# Editing a minibinder against a bacterial DUF1854 protein

The target is a bacterial protein containing a DUF1854 domain.

Target sequence: MHGMDERNREPEPLAALRLVEPQQVHFWHDDEGRFCAEIDGEVFTDVKPVRNFPVQARDRLISLLDAADEEIAILTTVHGLDPASRQALEAELEKRYFIPVIQAIHHIEGRFGITRWFVMTDRGERVFDVRERGDVRYYPGRRVVIRDADGNLYEIPDYDRLDWRSRLLLEEAT

Starting minibinder, 72 residues: MTEREILLYDVKVLYNIYIKKKLKEAPPDVSDEELEEIIENATDDFIEGMAKFEGMTVEEMREVFKEAMKLP

Computed backbone of the complex, before any changes:
């Protein structure tokens, strides 16, 4: 009689996910501005941090991807990172998830098909160019997302909450 | 957020990442029946592993899992 077949032992499912605690990692930007991570002594360059639940659990379960978008590890929480690592991670996440919320549209001007927008956002005033009407996209819930000529995104969460002037300008430009 | 809500979100996120990994490992010519079995086995393995990780029984984690899958 023989018991368990040892060759069929599987690693624990959570081991396959490589969950890492804040004490196991260090983050920084290198001289070229690339986001880098050291995880349990192993250095990874050109790492992409991704929020898995960006609304409710923003500080938990942050995926760390390599350049091929494959999971390197999952950081369980940002709380407990050393200050330099916390700052580097937050700067990188801000850069990747930076979508200013347009609060008011002051002015839209431009030539046929190409417009220049002057707006107030939650991150201050912005001036940007929109090259095509297709770069202004409407979504369910009266949400509008605008892509500028440089690829930056801007959001109007609900166009009905804009003041009447801003709404008129938006309608005329789209 | 309550401790329960945090757990539910954690379970949902980790399961989605885990199951995606398991599906990528499946042979491209797998039958629908084999794929369903892969998903069922992976789900059971995940629930067992998550129960151990959280320090609760498998039965307790099954309830958590069912609730987490109802999240939007």
């Amino acid at each position: 009689m023989h018991g368990m077949d040892e060759r069929n032992r599987e690693p624990e499912p959570l081991a396959a996910l490589r969950l890492v605690e804040p004490q196991q990692v260090h983050f920084w930007h290198d001289d070229e501005g690339r986001f880098c991570a050291e995880i349990d002594g192993e250095v990874f360059t050109d790492v992409k941090p991704v929020r898995n639940f960006p609304v409710q659990a923003r500080d938990r379960l942050i995926s760390l991807l390599d350049a091929a978008d494959e999971e390197i590890a999952i950081l369980t929480t940002v709380h407990g990172l050393d200050p330099a690592s916390r700052q580097a991670l937050e700067a990188e996440l801000e850069k990747r998830y930076f979508i200013p919320v347009i609060q008011a549209i002051h002015h839209i001007e431009g030539r046929f098909g190409i417009t220049r927008w002057f707006v107030m956002t939650d991150r201050g005033e912005r001036v940007f160019d929109v090259r095509e009407r297709g770069d202004v996209r409407y979504y369910p819930g009266r949400r509008v997302v605008i892509r500028d000529a440089d690829g930056n995104l801007y959001e109007i969460p609900d166009y009905d909450r804009l003041d009447w002037r801003s709404r008129l300008l938006l309608e005329e430009a789209t | 957020m309550t401790e329960r809500e945090i757990l539910l979100y954690d379970v949902k996120v980790l399961y989605n990442i885990y199951i995606k990994k398991k599906l990528k490992e499946a042979p491209p010519d797998v039958s629908d029946e084999e794929l369903e079995e892969i998903i069922e086995n992976a789900t059971d393995d995940f629930i067992e592993g998550m129960a151990k990780f959280e320090g609760m029984t498998v039965e307790e984690m099954r309830e958590v899992f069912k609730e987490a899958m109802k999240l939007p």

The site combines hydrophobic target residues, including L14, L17, F53, L61 and I74, with charged ones such as R60 and E70. The binder's first helix makes most of the contacts, while its second rests on target L14. Every structure and outcome here is computed rather than measured.

Each variant is compared with the parent, the best design so far.

## K21E and K24Y

In the first helix, binder K21 lies against target L17, and binder K24 forms a salt bridge with target E70. Changing them to glutamate and tyrosine gives a variant that ranks far worse. No reliable pose emerges. Losing the bridge while adding negative charge near an acidic patch is a plausible cause.

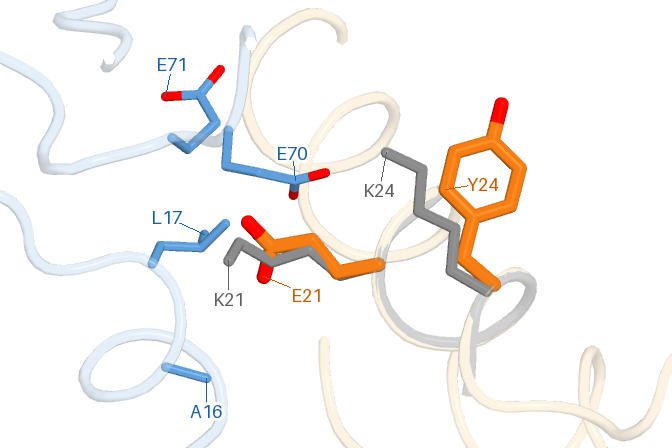
K21E and K24Y are laid onto the parent's pose, with old side chains gray, new ones orange, and target A16, L17, E70 and E71 blue. Throughout, dashed lines are the polar contacts of just the one model drawn; some don't hold up in repeat predictions, and the text doesn't count them.

## V13I and F53M

Binder V13, nestled against target N52, F53 and L61, becomes isoleucine. The binder's own F53, on target L14, becomes methionine. The ranking is about the same, so the parent stays. In a shifted pose, I13 loses target L61 while M53 adds target L19. Both edits preserve hydrophobic character, which may explain the tolerance.

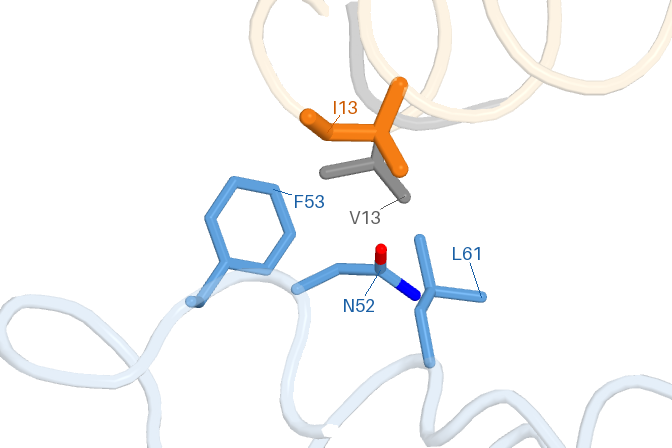
V13I is shown with target N52, F53 and L61.

## K52Y and F53R

In the second helix, binder K52, which grazes target E12, becomes tyrosine, and binder F53, on target L14, becomes arginine. This variant ranks far better and becomes the parent.

Y52 now rests on target P11, and R53 spans target L14 and L19. Binder K22 gains a salt bridge to target E12, although binder D45 also nears that like charge and binder M50 leaves target L14. Aromatic rings stack well on proline, and arginine's long stem can lie along leucines. Either could help, and their effects cannot be separated here.

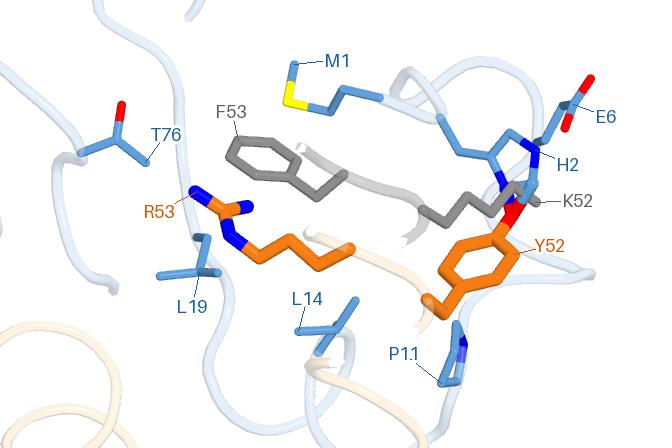
K52Y and F53R appear with target residues including P11, L14, L19 and T76.

## L14M and K24E

Methionine replaces binder L14, which touches target L17 and L61, and glutamate replaces binder K24, the partner of target E70. The result ranks far worse. M14 keeps both contacts and adds target L19, but E24 has no stable partner, and binder Y18 loses its hydrogen bond to target E12. Reversing the bridge's charge is a likely cost, even though binder K21 gains a bridge to target E71.

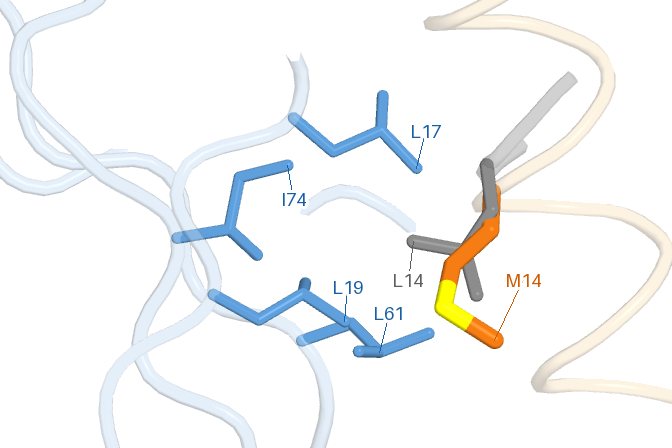
L14M is shown among target L17, L19, L61 and I74.

## Y18N and R53K

Binder Y18 hydrogen-bonds to target E12 and lies against target P13, A16 and L17. It becomes asparagine, while binder R53, on target L14 and L19, becomes lysine. The pair ranks far worse, and the binder cannot be placed with confidence. Asparagine is probably too short to replace the ring and its hydroxyl, though the lysine may contribute.

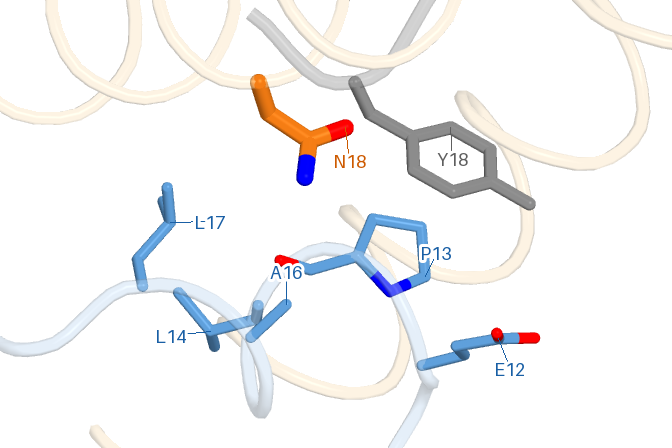
Y18N appears with target E12, P13, L14, A16 and L17.

## D10N and L14A

Binder D10, which bridges to target R60 and touches target L61, becomes asparagine. Binder L14, against target L17 and L61, becomes alanine. This variant ranks far worse. There is no trustworthy pose to inspect, but neutralizing a charge and trimming a leucine would be expected to weaken both electrostatic attraction and hydrophobic packing.

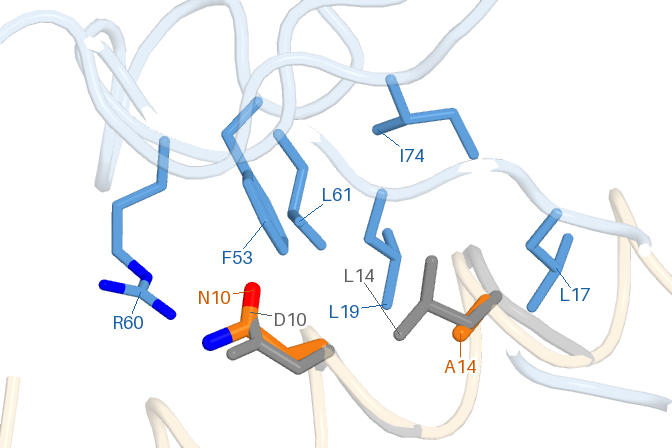
D10N and L14A are laid onto the parent's pose near target L17, L19, R60 and L61.

## I17A and K24P

Alanine replaces binder I17, which contacts target L17, E71 and I74, and proline replaces binder K24, paired with target E70. Together they rank far worse. The pose shifts, A17 only brushes target L17 and I74, and the bridges to target E70 and E12 disappear. Alanine probably leaves a gap, and proline, lacking a backbone amide hydrogen, may disturb the helix.

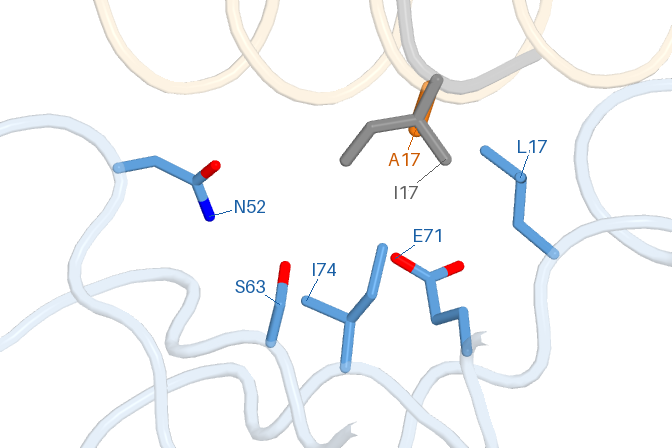
I17A is shown with target L17, N52, S63, E71 and I74.

## K24Y and R53W

Here binder K24, bridged to target E70, becomes tyrosine, and binder R53, across target L14 and L19, becomes tryptophan. The variant ranks far worse. W53 retains both leucines, but Y24 makes no lasting contact and the binder shifts. Every variant that removes K24 fares badly, suggesting that its bridge matters, although each carries a second edit.

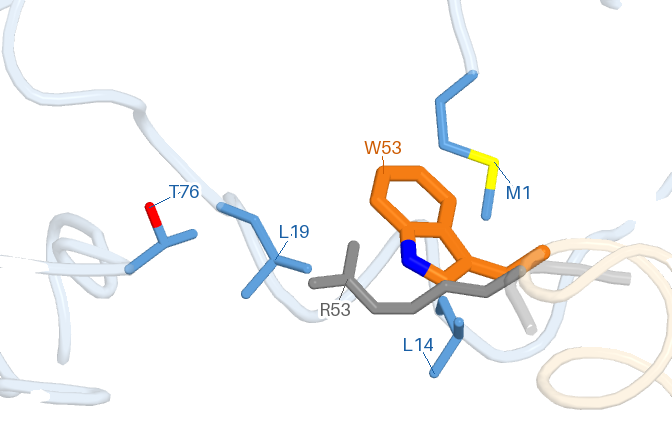
R53W appears with target M1, L14, L19 and T76.

## M1L and Y18H

Binder M1, in a loop touching target Q56, becomes leucine. Histidine replaces binder Y18, which engages target E12, P13, A16 and L17. Against the parent, this ranks far worse. L1 only skims target Q56 and A57, H18 keeps just target L17, and binder K22 loses its bridge. The smaller ring seems unable to cover tyrosine's patch.

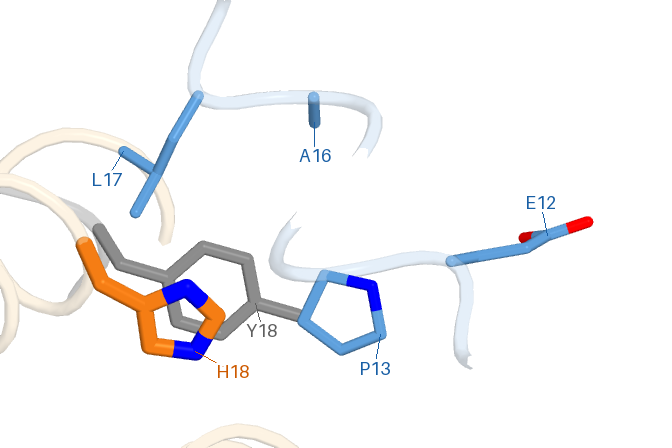
Y18H is shown beside target E12, P13, A16 and L17.

## D10E and G49A

Binder D10, contacting target R60 and L61, lengthens to glutamate. In the second helix, binder G49, scarcely touching target P11 and L14, becomes alanine. The variant ranks better, and both edits carry forward.

Binder E10 keeps aspartate's contacts, including the salt bridge, while A49 settles against target P11, P13 and L14. The added methyl may fill a small space, and both new residues favor helices more than those they replace. Neither edit is tested alone.

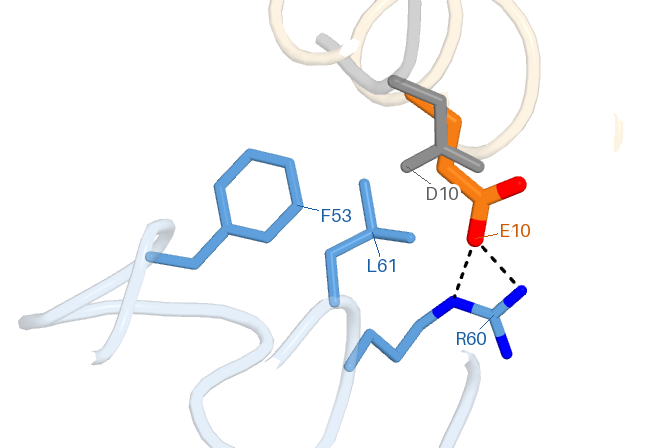
D10E appears with target F53, R60 and L61.

## K20R and P28D

Binder K20, in the first helix, becomes arginine, and binder P28, in a loop, becomes aspartate. Neither original residue holds a target contact. The ranking is essentially unchanged, and the parent stays. R20 just grazes target E71 and D28 remains unengaged, consistent with edits outside the main interface.

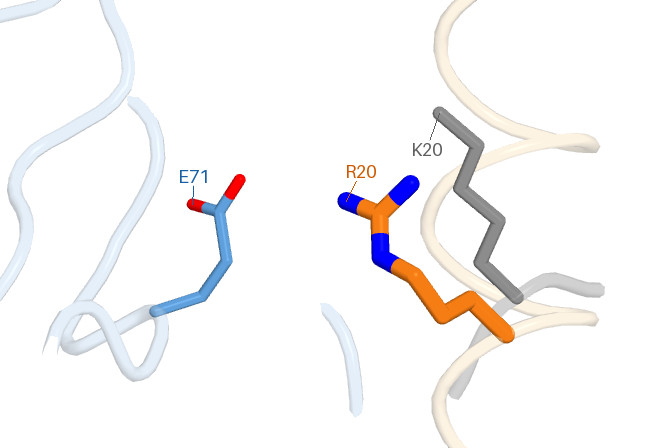
K20R is shown near target E71.

## K20R and V30A

The same arginine edit now accompanies alanine in place of binder V30, another loop residue without a steady target partner. This ranks about level with the parent and is not kept. R20 again brushes target E71, and A30 adds no contact, so the interface has little apparent reason to change.

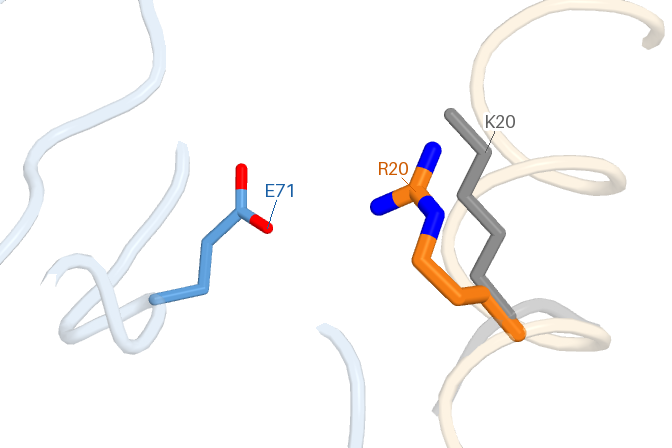
K20R appears alongside target E71.

## K20R and E54H

K20R is paired with histidine in place of binder E54, in the second helix. Neither old side chain consistently touches the target. The variant ranks better and becomes the parent.

Neither new residue engages the target, and binder A49 loses target L14, so the contacts do not explain the gain. Since K20R brings no clear benefit in its other pairings, E54H is a possible source, but it is not isolated.

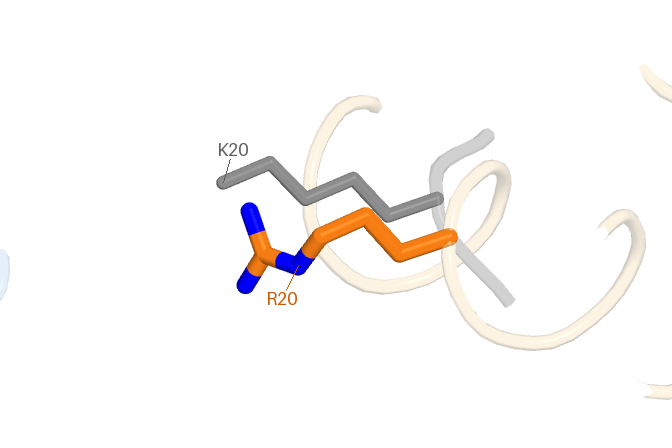
K20R is shown with no target residue close enough to draw.

## K22Y and R53V

Tyrosine replaces binder K22, which bridges to target E12, and valine replaces binder R53, on target L14 and L19. The combination ranks far worse. Y22 finds no stable partner, V53 reaches only target L14, and binder Y18 loses its hydrogen bond. Losing both polar links to target E12, along with some leucine coverage, probably accounts for the drop.

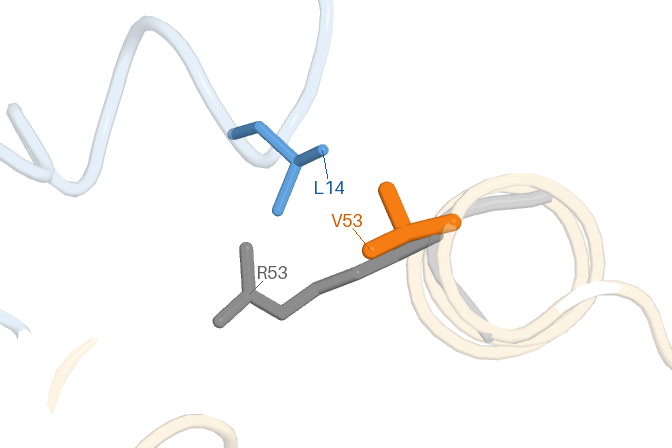
R53V is shown near target L14, with the parent laid onto the new pose.

## I6D and E10L

Binder I6, resting on target R60, becomes aspartate. Binder E10, whose only steady contact in this parent is target L61, becomes leucine. This variant ranks far worse. D6 forms a bridge to target R60, and L10 touches target L19 and L61, but the pose shifts and binder Y18 loses its hydrogen bond and its contact with target A16. Attractive local contacts may come at the expense of fit elsewhere.

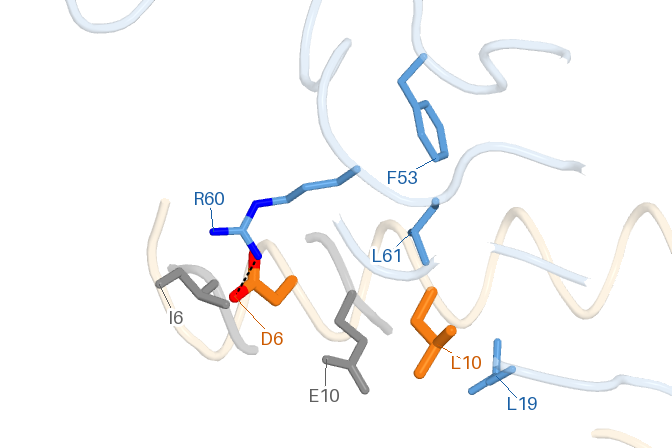
I6D and E10L appear with target L19, F53, R60 and L61.

## L14V and A49F

Binder L14, now against target L17, L19 and L61, shrinks to valine, while binder A49, on target P11 and P13, grows to phenylalanine. The result ranks far worse. V14 loses target L19, and F49 leaves the prolines for target L14, L17 and L19. As the pose shifts, binder I17 and Y18 lose some of their earlier contacts. The ring is probably too large for alanine's space, though the valine may also hurt.

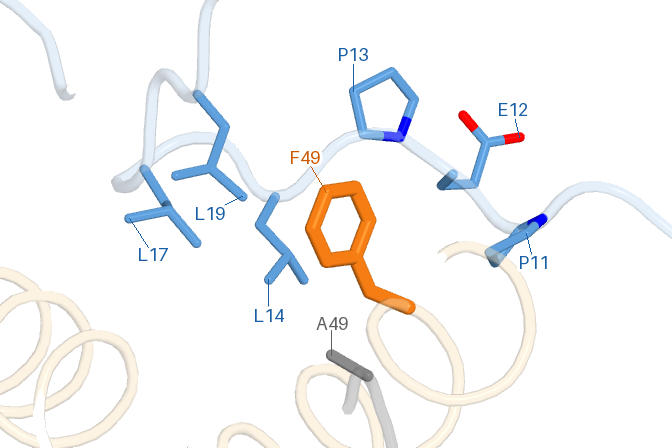
A49F is shown with target P11, E12, P13, L14, L17 and L19.

## The final design

The best design carries D10E, K20R, G49A, K52Y, F53R and E54H. It ranks far better than the start, and its interface is predicted with confidence.

Final sequence: MTEREILLYEVKVLYNIYIRKKLKEAPPDVSDEELEEIIENATDDFIEAMAYRHGMTVEEMREVFKEAMKLP

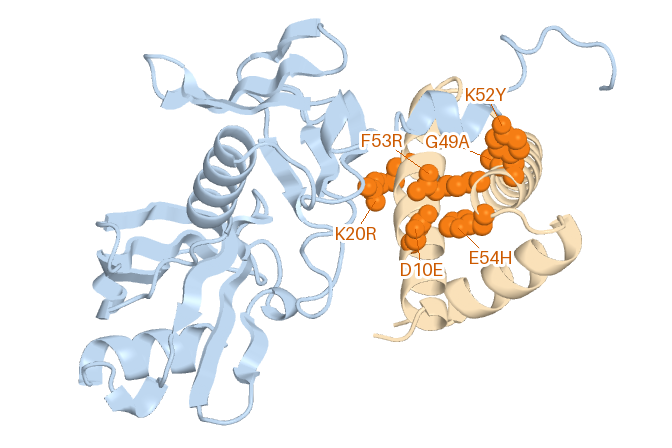
The final complex shows the target in pale blue and the binder in pale orange, with changed side chains as orange spheres.

## What this target wants

The predictions favor a hydrophobic face on the binder's first helix, with V13, L14 and I17 covering target L17, L19, F53, L61 and I74. They favor tyrosine at binder position 18, which combines packing with a hydrogen bond to target E12. Around this core, they favor lysines at binder positions 22 and 24, facing target E12 and E70, and an acidic residue at 10, near target R60.

On the binder's second helix, the favored combination is a small alanine at 49 and a tyrosine at 52, both against target P11, with a long arginine at 53 across target L14 and L19.

The predictions disfavor trimming the hydrophobic core, shrinking binder Y18, removing the bridging lysines, or placing a large ring at binder position 49. Because the edits come in pairs, these preferences remain inferences, best supported where different variants agree, as at binder positions 18 and 24.